# Covering a helical face of a protein adenylyltransferase

This site on a protein adenylyltransferase mixes aliphatic and aromatic side chains with charges and hydroxyl groups. A binder must cover nonpolar surface while compensating the polar groups it deprives of water.

Target sequence: MFFDDALHYYLTEEDFYDDPFCDKNGVLINNLGISNTKDLNEAEKALSALQNTRLQENISVFLGNFDLQHLQNIHHQLFMDVYPWAGQLRRVNTYKGECIFLHYNSIAPLTDLLFSCLNNNFNHLINNKENIDLVCSFLARFFVVLNYIHPFREGNGRSQCFMLGQILFK

Starting minibinder, 76 residues: LRLSKKARKKLKAYYRIYAEKLRKRMKEARKSGNADDIIKALIEVLSSGKDKSPFSKEEIDAALDDDDDDDDDDDD

Here is the predicted structure of the unmutated complex.
Amino acid sequence: MFFDDALHYYLTEEDFYDDPFCDKNGVLINNLGISNTKDLNEAEKALSALQNTRLQENISVFLGNFDLQHLQNIHHQLFMDVYPWAGQLRRVNTYKGECIFLHYNSIAPLTDLLFSCLNNNFNHLINNKENIDLVCSFLARFFVVLNYIHPFREGNGRSQCFMLGQILFK
Amino acid sequence: LRLSKKARKKLKAYYRIYAEKLRKRMKEARKSGNADDIIKALIEVLSSGKDKSPFSKEEIDAALDDDDDDDDDDDD
């Protein structure tokens, strides 16, 4: 029952307001002086792609211990030139279509549980790496759950894809 | 551990199948308003592949036939 207290957050309108990562016009606060979301998205894609290329050259140098901090380090490295909040967990609830992602106060405790599951299963995956169905099923389930948690205001997909590459290298 | 091109497509197919399963479970969990149901749904999806693939060839083939490599792997 320990996690029940940490996960007992109800959705309120306040949880969708007051996004500390946006300016008054709803544009993400950024290091580029860009005040238009379309232009910001284009610059973000270009700059994060450059960082991804640099990080891929050193993919064997792990940015952590495959835990939440590791994921935050990846996000920071990918987006530090774009966002002053790079590497920080979101502090507002977000959604995509009908999917409301996990309440932001639950991100850390549930992500810690998820990464515990990953760490407890690393040897099993390595020992069964030729069983493609087993490996793909586990990784798919891990990342489906991580995407529902959706820890960052933006950049979740690229951070997750980079971590997938690190898991596959290991 | 490197995945072949075929294995990467299989990963994508499993992802789509489990994502839809989670989406449906979350719709039910939210109707109750009980945070325990959300946790149960996450654990159920995470635990569901301990056996061989529970999905038929037809389900996997359908997921692969969507063939939309680049729609929005970007996050929002």

All structures and binding effects here are computed rather than measured, and they may be mistaken. Each round tests a swap in the binder against the baseline, the best design so far, and only an improvement is carried forward.

## The two binder helices

Carrying Tyr14 to Phe, the binder is predicted to bind much like the baseline. On the first helix, Tyr14 hydrogen-bonds to target Asp133 and lies against Cys136 and Ser137. Phenylalanine loses the bond but stays against these residues, suggesting that the hydroxyl is dispensable.

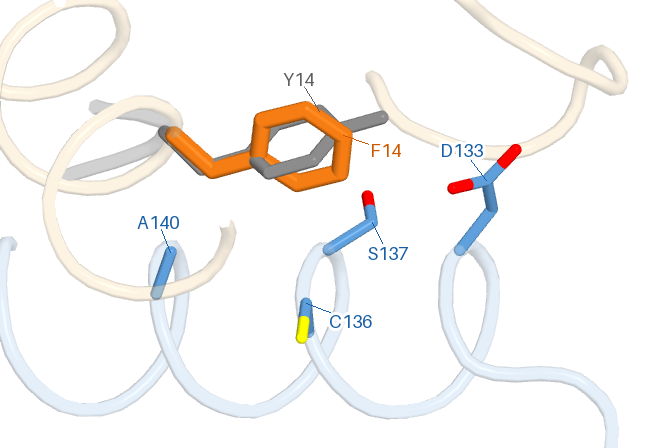
Tyr14 to Phe beside target Asp133, Cys136 and Ser137, with the old side chain gray, the new one orange and the target blue. The close-ups each come from a single predicted structure, whose polar contacts are dashed; a bond that most other predictions lack is treated as absent in the text.

Following Leu11 to Ser, predicted binding is reduced. This first-helix leucine nestles among target Cys136, Leu139, Ala140 and Leu164, whereas serine reaches only Cys136. The small side chain probably leaves a nonpolar patch poorly covered.

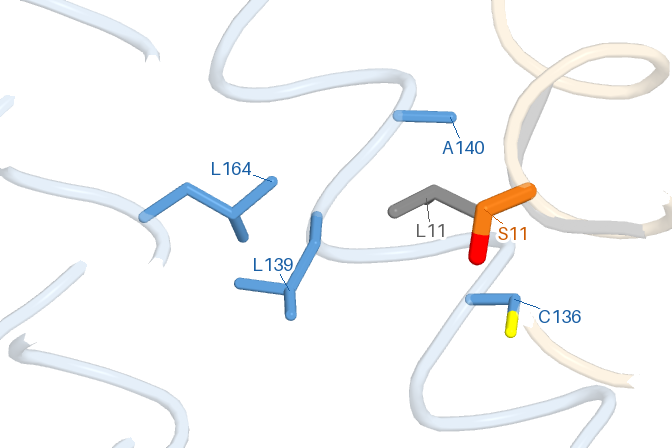
Leu11 to Ser, with target Cys136, Leu139, Ala140 and Leu164.

For Leu42 to Ala, on the second helix, the affinity prediction is flat. Contact with target Val145 and Tyr148 gives way to contact with Leu110. The binder shifts and its Ile43 meets target Leu113, which may offset the loss.

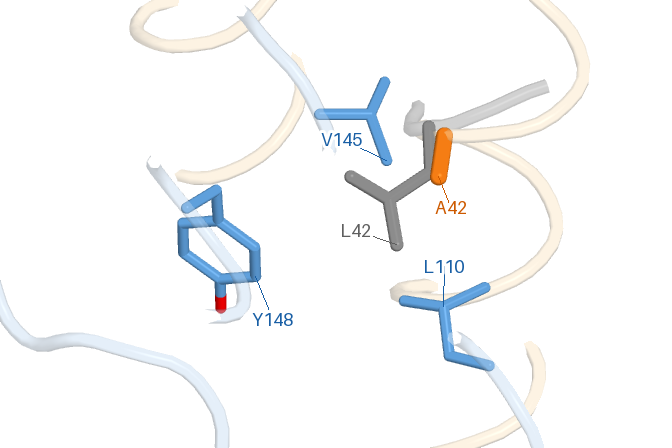
Leu42 to Ala, with target Leu110, Val145 and Tyr148.

## The acidic tail

Asp75 to Thr leaves modelled binding level with the baseline. The aspartate only grazes target Gly157, and threonine finds no lasting partner. Although the binder shifts, little seems to depend on this side chain.

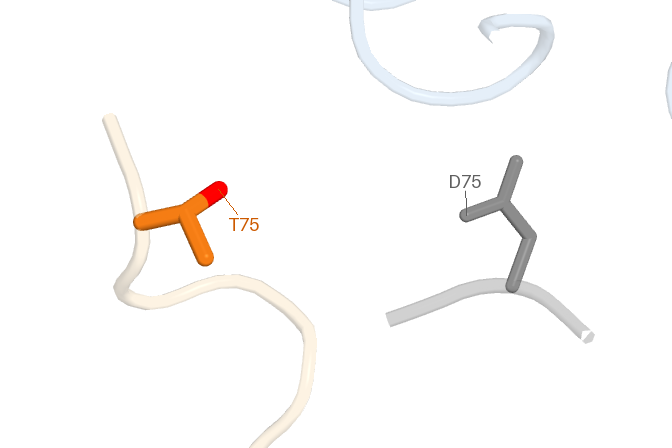
Asp75 to Thr, with the old binder laid onto the new pose.

## Around target Phe143 and Tyr148

With Tyr15 to Asp, the binder is expected to be weaker than the baseline. From the first helix, the tyrosine rests on target Phe143 and Val144. Aspartate merely brushes Ala140 and Val144 in a shifted complex, and its charge is probably ill suited to such nonpolar neighbours.

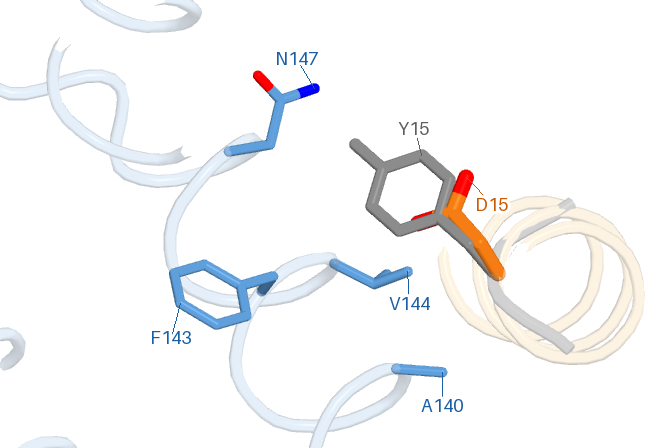
Tyr15 to Asp, with target Ala140, Phe143 and Val144.

Following Tyr15 to Ile, predicted binding is enhanced. Isoleucine keeps target Phe143 and trades Val144 for Ala140. Elsewhere, binder Ile43 gains target Leu113 while binder Leu11 loses target Leu164. A compact, branched hydrocarbon may fit here better than a long phenol. Ile15 joins the baseline.

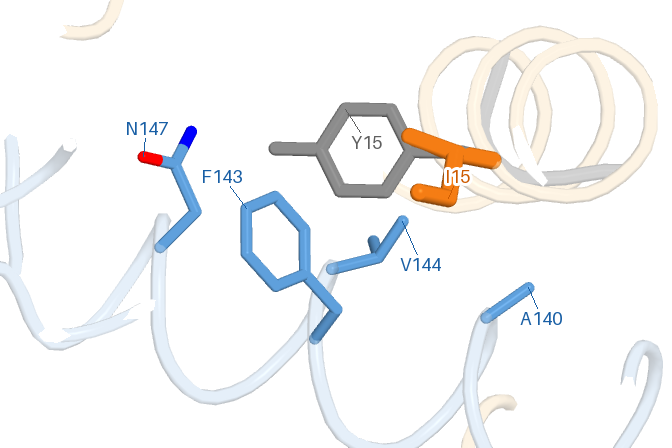
Tyr15 to Ile, with target Ala140, Phe143 and Val144.

For Ile38 to Phe, the affinity prediction points down. Isoleucine on the second helix sits against target Tyr148, which the larger ring scarcely reaches. Binder Ile43 also loses target Leu113, so the ring's shape may disturb how this helix is seated.

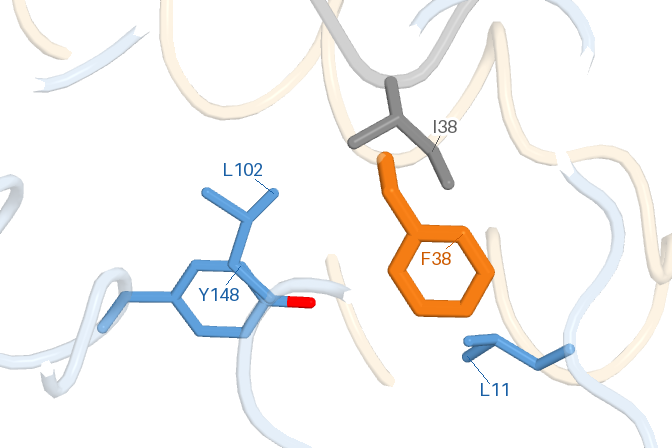
Ile38 to Phe, with target Leu11, Leu102 and Tyr148.

## Binder loops and the surface around target Arg141

Asp73 to Gln leaves computed binding about where the baseline has it. A backbone hydrogen bond from this tail residue to target Gly157 disappears, and nothing steady replaces it. A bond made by a presumably mobile tail may be worth little.

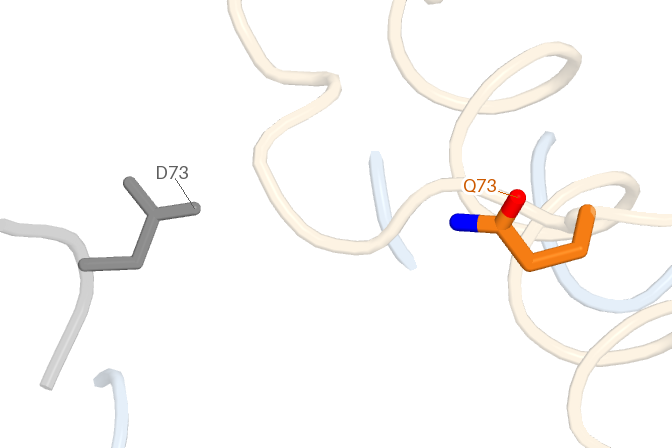
Asp73 to Gln, with the old binder laid onto the new pose.

Carrying Tyr18 to His, the binder is predicted to be weaker. The first-helix tyrosine spans target Ser137, Ala140, Arg141 and Val144 and hydrogen-bonds to Ser137. Histidine retains only Arg141 and Val144, and the binder shifts. Lost coverage and the lost bond could both contribute.

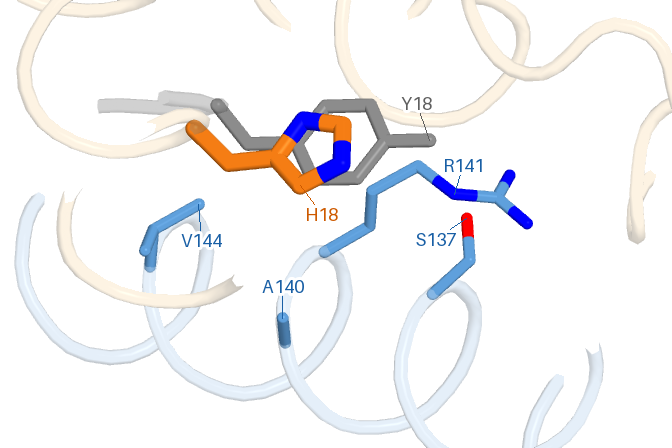
Tyr18 to His, with target Ser137, Ala140, Arg141 and Val144.

After Asp51 to Asn, modelled binding is essentially unaltered. This loop aspartate skims target His124, Asn131 and Leu134, and asparagine skims only Leu134. Such a loosely engaged charge appears to matter little.

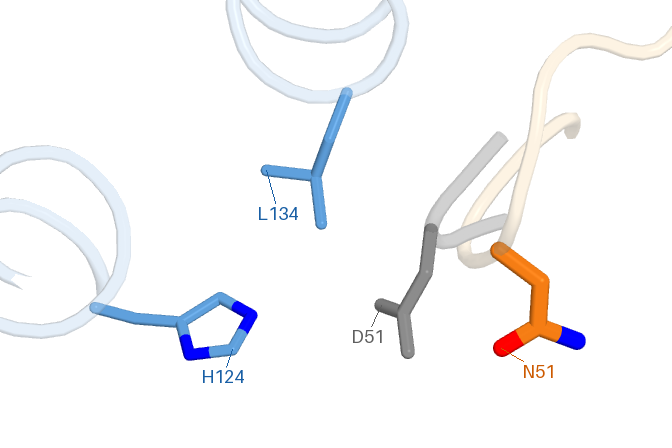
Asp51 to Asn, with target His124 and Leu134.

Leu46 to Met registers no clear change in predicted affinity. On the second helix, leucine contacts target Leu114, Cys117 and Arg141, and its backbone hydrogen-bonds to Arg141. Methionine keeps all this and adds Phe138, Phe142 and Val145. The contacts do not explain why the wider reach brings no gain.

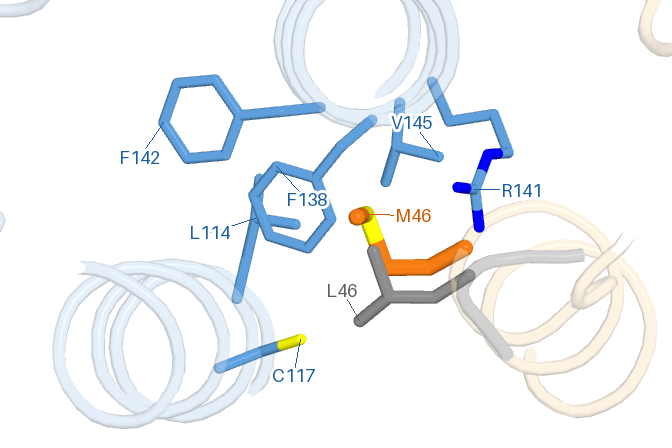
Leu46 to Met, with target Leu114, Cys117, Phe138, Arg141, Phe142 and Val145.

## Along the binder's first helix

Tyr14 to Glu takes predicted binding below the baseline. Glutamate keeps target Cys136 but loses Ser137 and the bond to Asp133, and the binder shifts. Since phenylalanine is tolerated without that bond, the likelier causes are the missing ring and a negative charge near target Asp133.

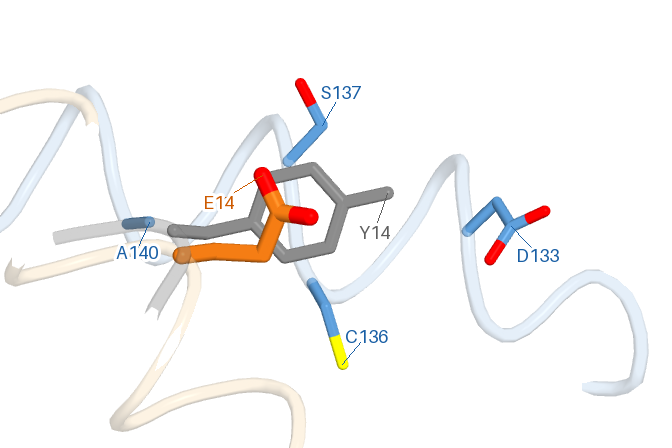
Tyr14 to Glu, with target Asp133, Cys136 and Ser137.

With Ile15 to Ala, the binder is expected to hold less tightly. Isoleucine fits against target Ala140 and Phe143, while alanine makes only glancing contact with Ala140 and Val144. Being nonpolar is apparently not enough without the bulk to reach Phe143.

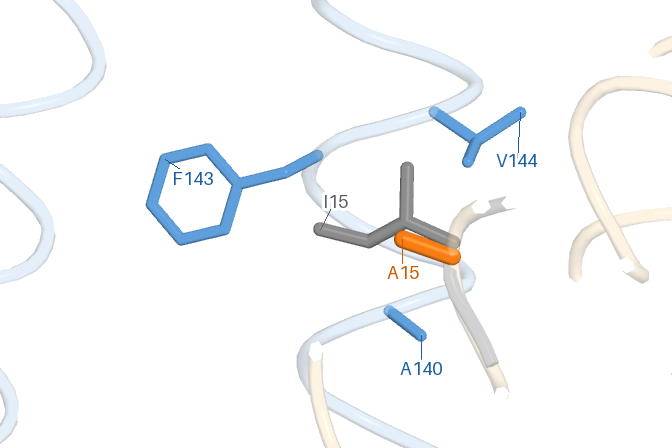
Ile15 to Ala, with target Ala140, Phe143 and Val144.

Following Leu11 to Ala, computed binding is greatly reduced. Alanine keeps target Cys136 but gives up Leu139 and Ala140, and binder Leu42 loses target Val145. Both serine and alanine fall short here, which implicates lost hydrophobic bulk more than polarity.

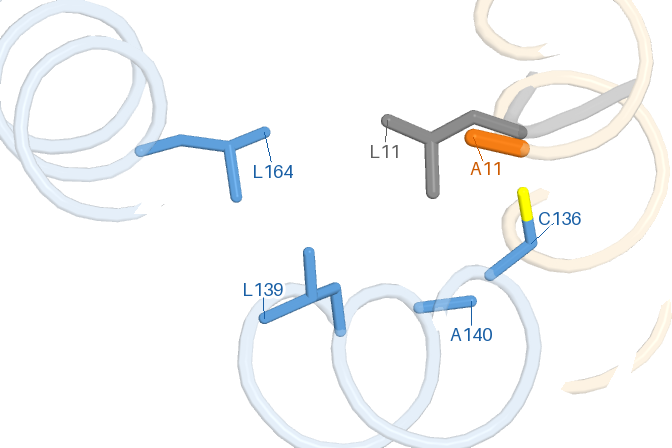
Leu11 to Ala, with target Cys136, Leu139 and Ala140.

For Met26 to Glu, the affinity prediction falls. Both side chains lie against target Tyr148, so contact alone does not explain the difference. Methionine's polarizable sulfur probably suits an aromatic neighbour better than a carboxylate, which is costly to strip of water.

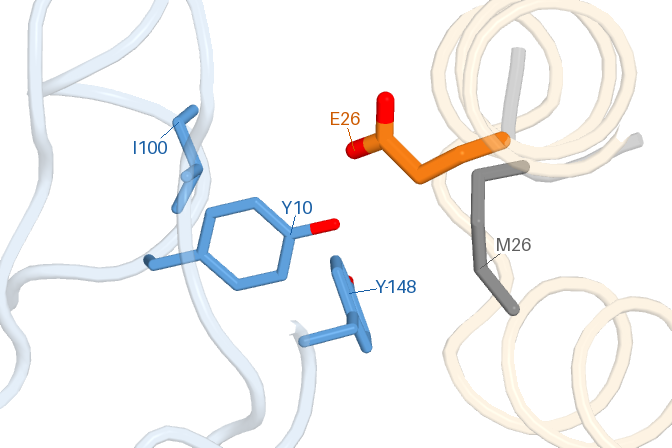
Met26 to Glu, with target Tyr10, Ile100 and Tyr148.

## Toward the ends of the binder helices

Leu46 to Tyr leaves modelled binding on a par with the baseline. Tyrosine keeps leucine's partners, adds target Phe142 and Val145, and hydrogen-bonds to the backbone of target Leu114. Binder Leu42 and Ile43, however, lose target Val145 and Leu113 respectively. As with methionine, extra contact brings no evident net benefit.

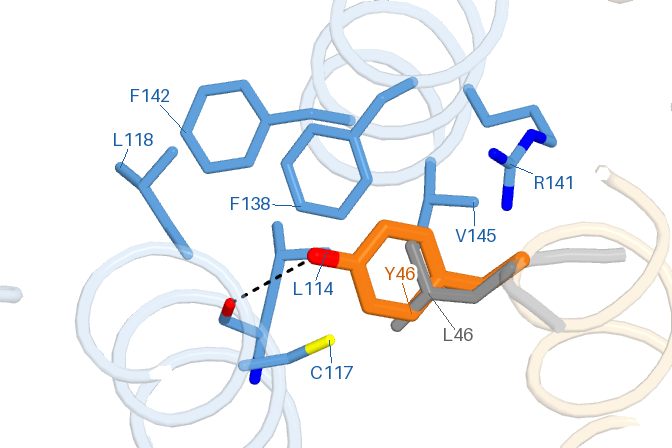
Leu46 to Tyr, with target Leu114, Cys117, Arg141, Phe142 and Val145.

Carrying Ala7 to Val, the binder is predicted to be weaker than the baseline. Early in the first helix, alanine lightly touches target Cys136. Valine instead meets target Ile132, and the binder shifts. The branched residue may unsettle the helix or its seating, though the contacts show no clear cause.

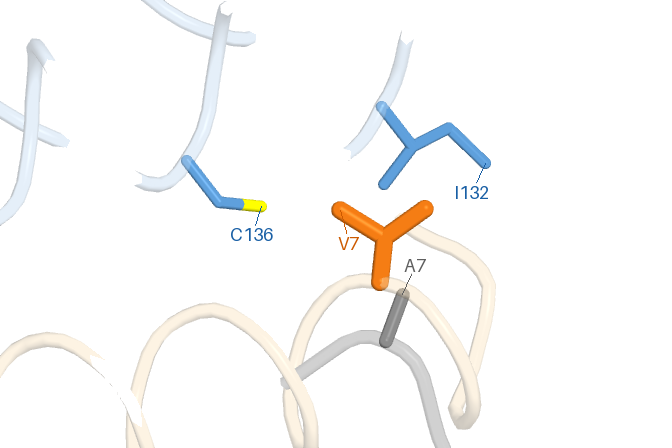
Ala7 to Val, with target Ile132 and Cys136.

Following Ala35 to Glu, predicted binding is greatly enhanced. In the baseline, this second-helix alanine has no steady partner. Glutamate lies against target His103 and hydrogen-bonds to its backbone and to target Ser106. Its length probably brings a good acceptor within reach of donors that the binder had left unused. Glu35 is kept.

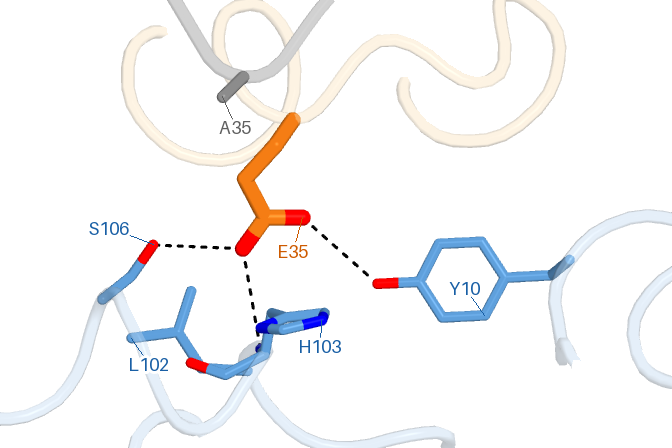
Ala35 to Glu, with target His103 and Ser106.

## The whole interface

The best design combines Tyr15 to Ile with Ala35 to Glu. It is predicted to bind far better than the starting design, and its interface is modelled with confidence.

Final sequence: LRLSKKARKKLKAYIRIYAEKLRKRMKEARKSGNEDDIIKALIEVLSSGKDKSPFSKEEIDAALDDDDDDDDDDDD

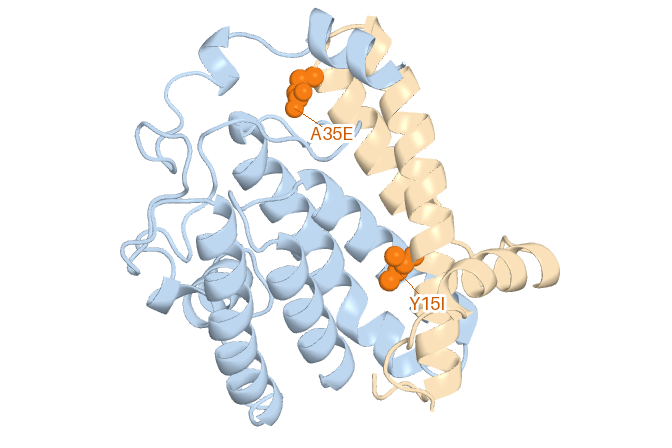
The final complex, with the target pale blue, the binder pale orange, and the changed side chains Ile15 and Glu35 as orange spheres.

The predictions favor a well-fitted hydrophobic stripe on the binder's first helix, facing the target from Cys136 to Val144. It calls for leucine's bulk at position 11, an aromatic ring at 14, isoleucine at 15 and tyrosine at 18. Against target Tyr148, they prefer binder Met26 and Ile38 to the alternatives tried. They strongly favor glutamate at binder position 35, where target His103 and Ser106 offer hydrogen bonds.

On the binder, the predictions argue against small residues at 11 and 15, histidine at 18, acidic groups at 14, 15 and 26, and added bulk at 7 and 38. Positions 42 and 46, the loop at 51 and the acidic tail tolerate the swaps tried without gaining from them. Carboxylates illustrate the general pattern: they are predicted to help where hydrogen-bond donors await them, and to hurt where they replace nonpolar packing.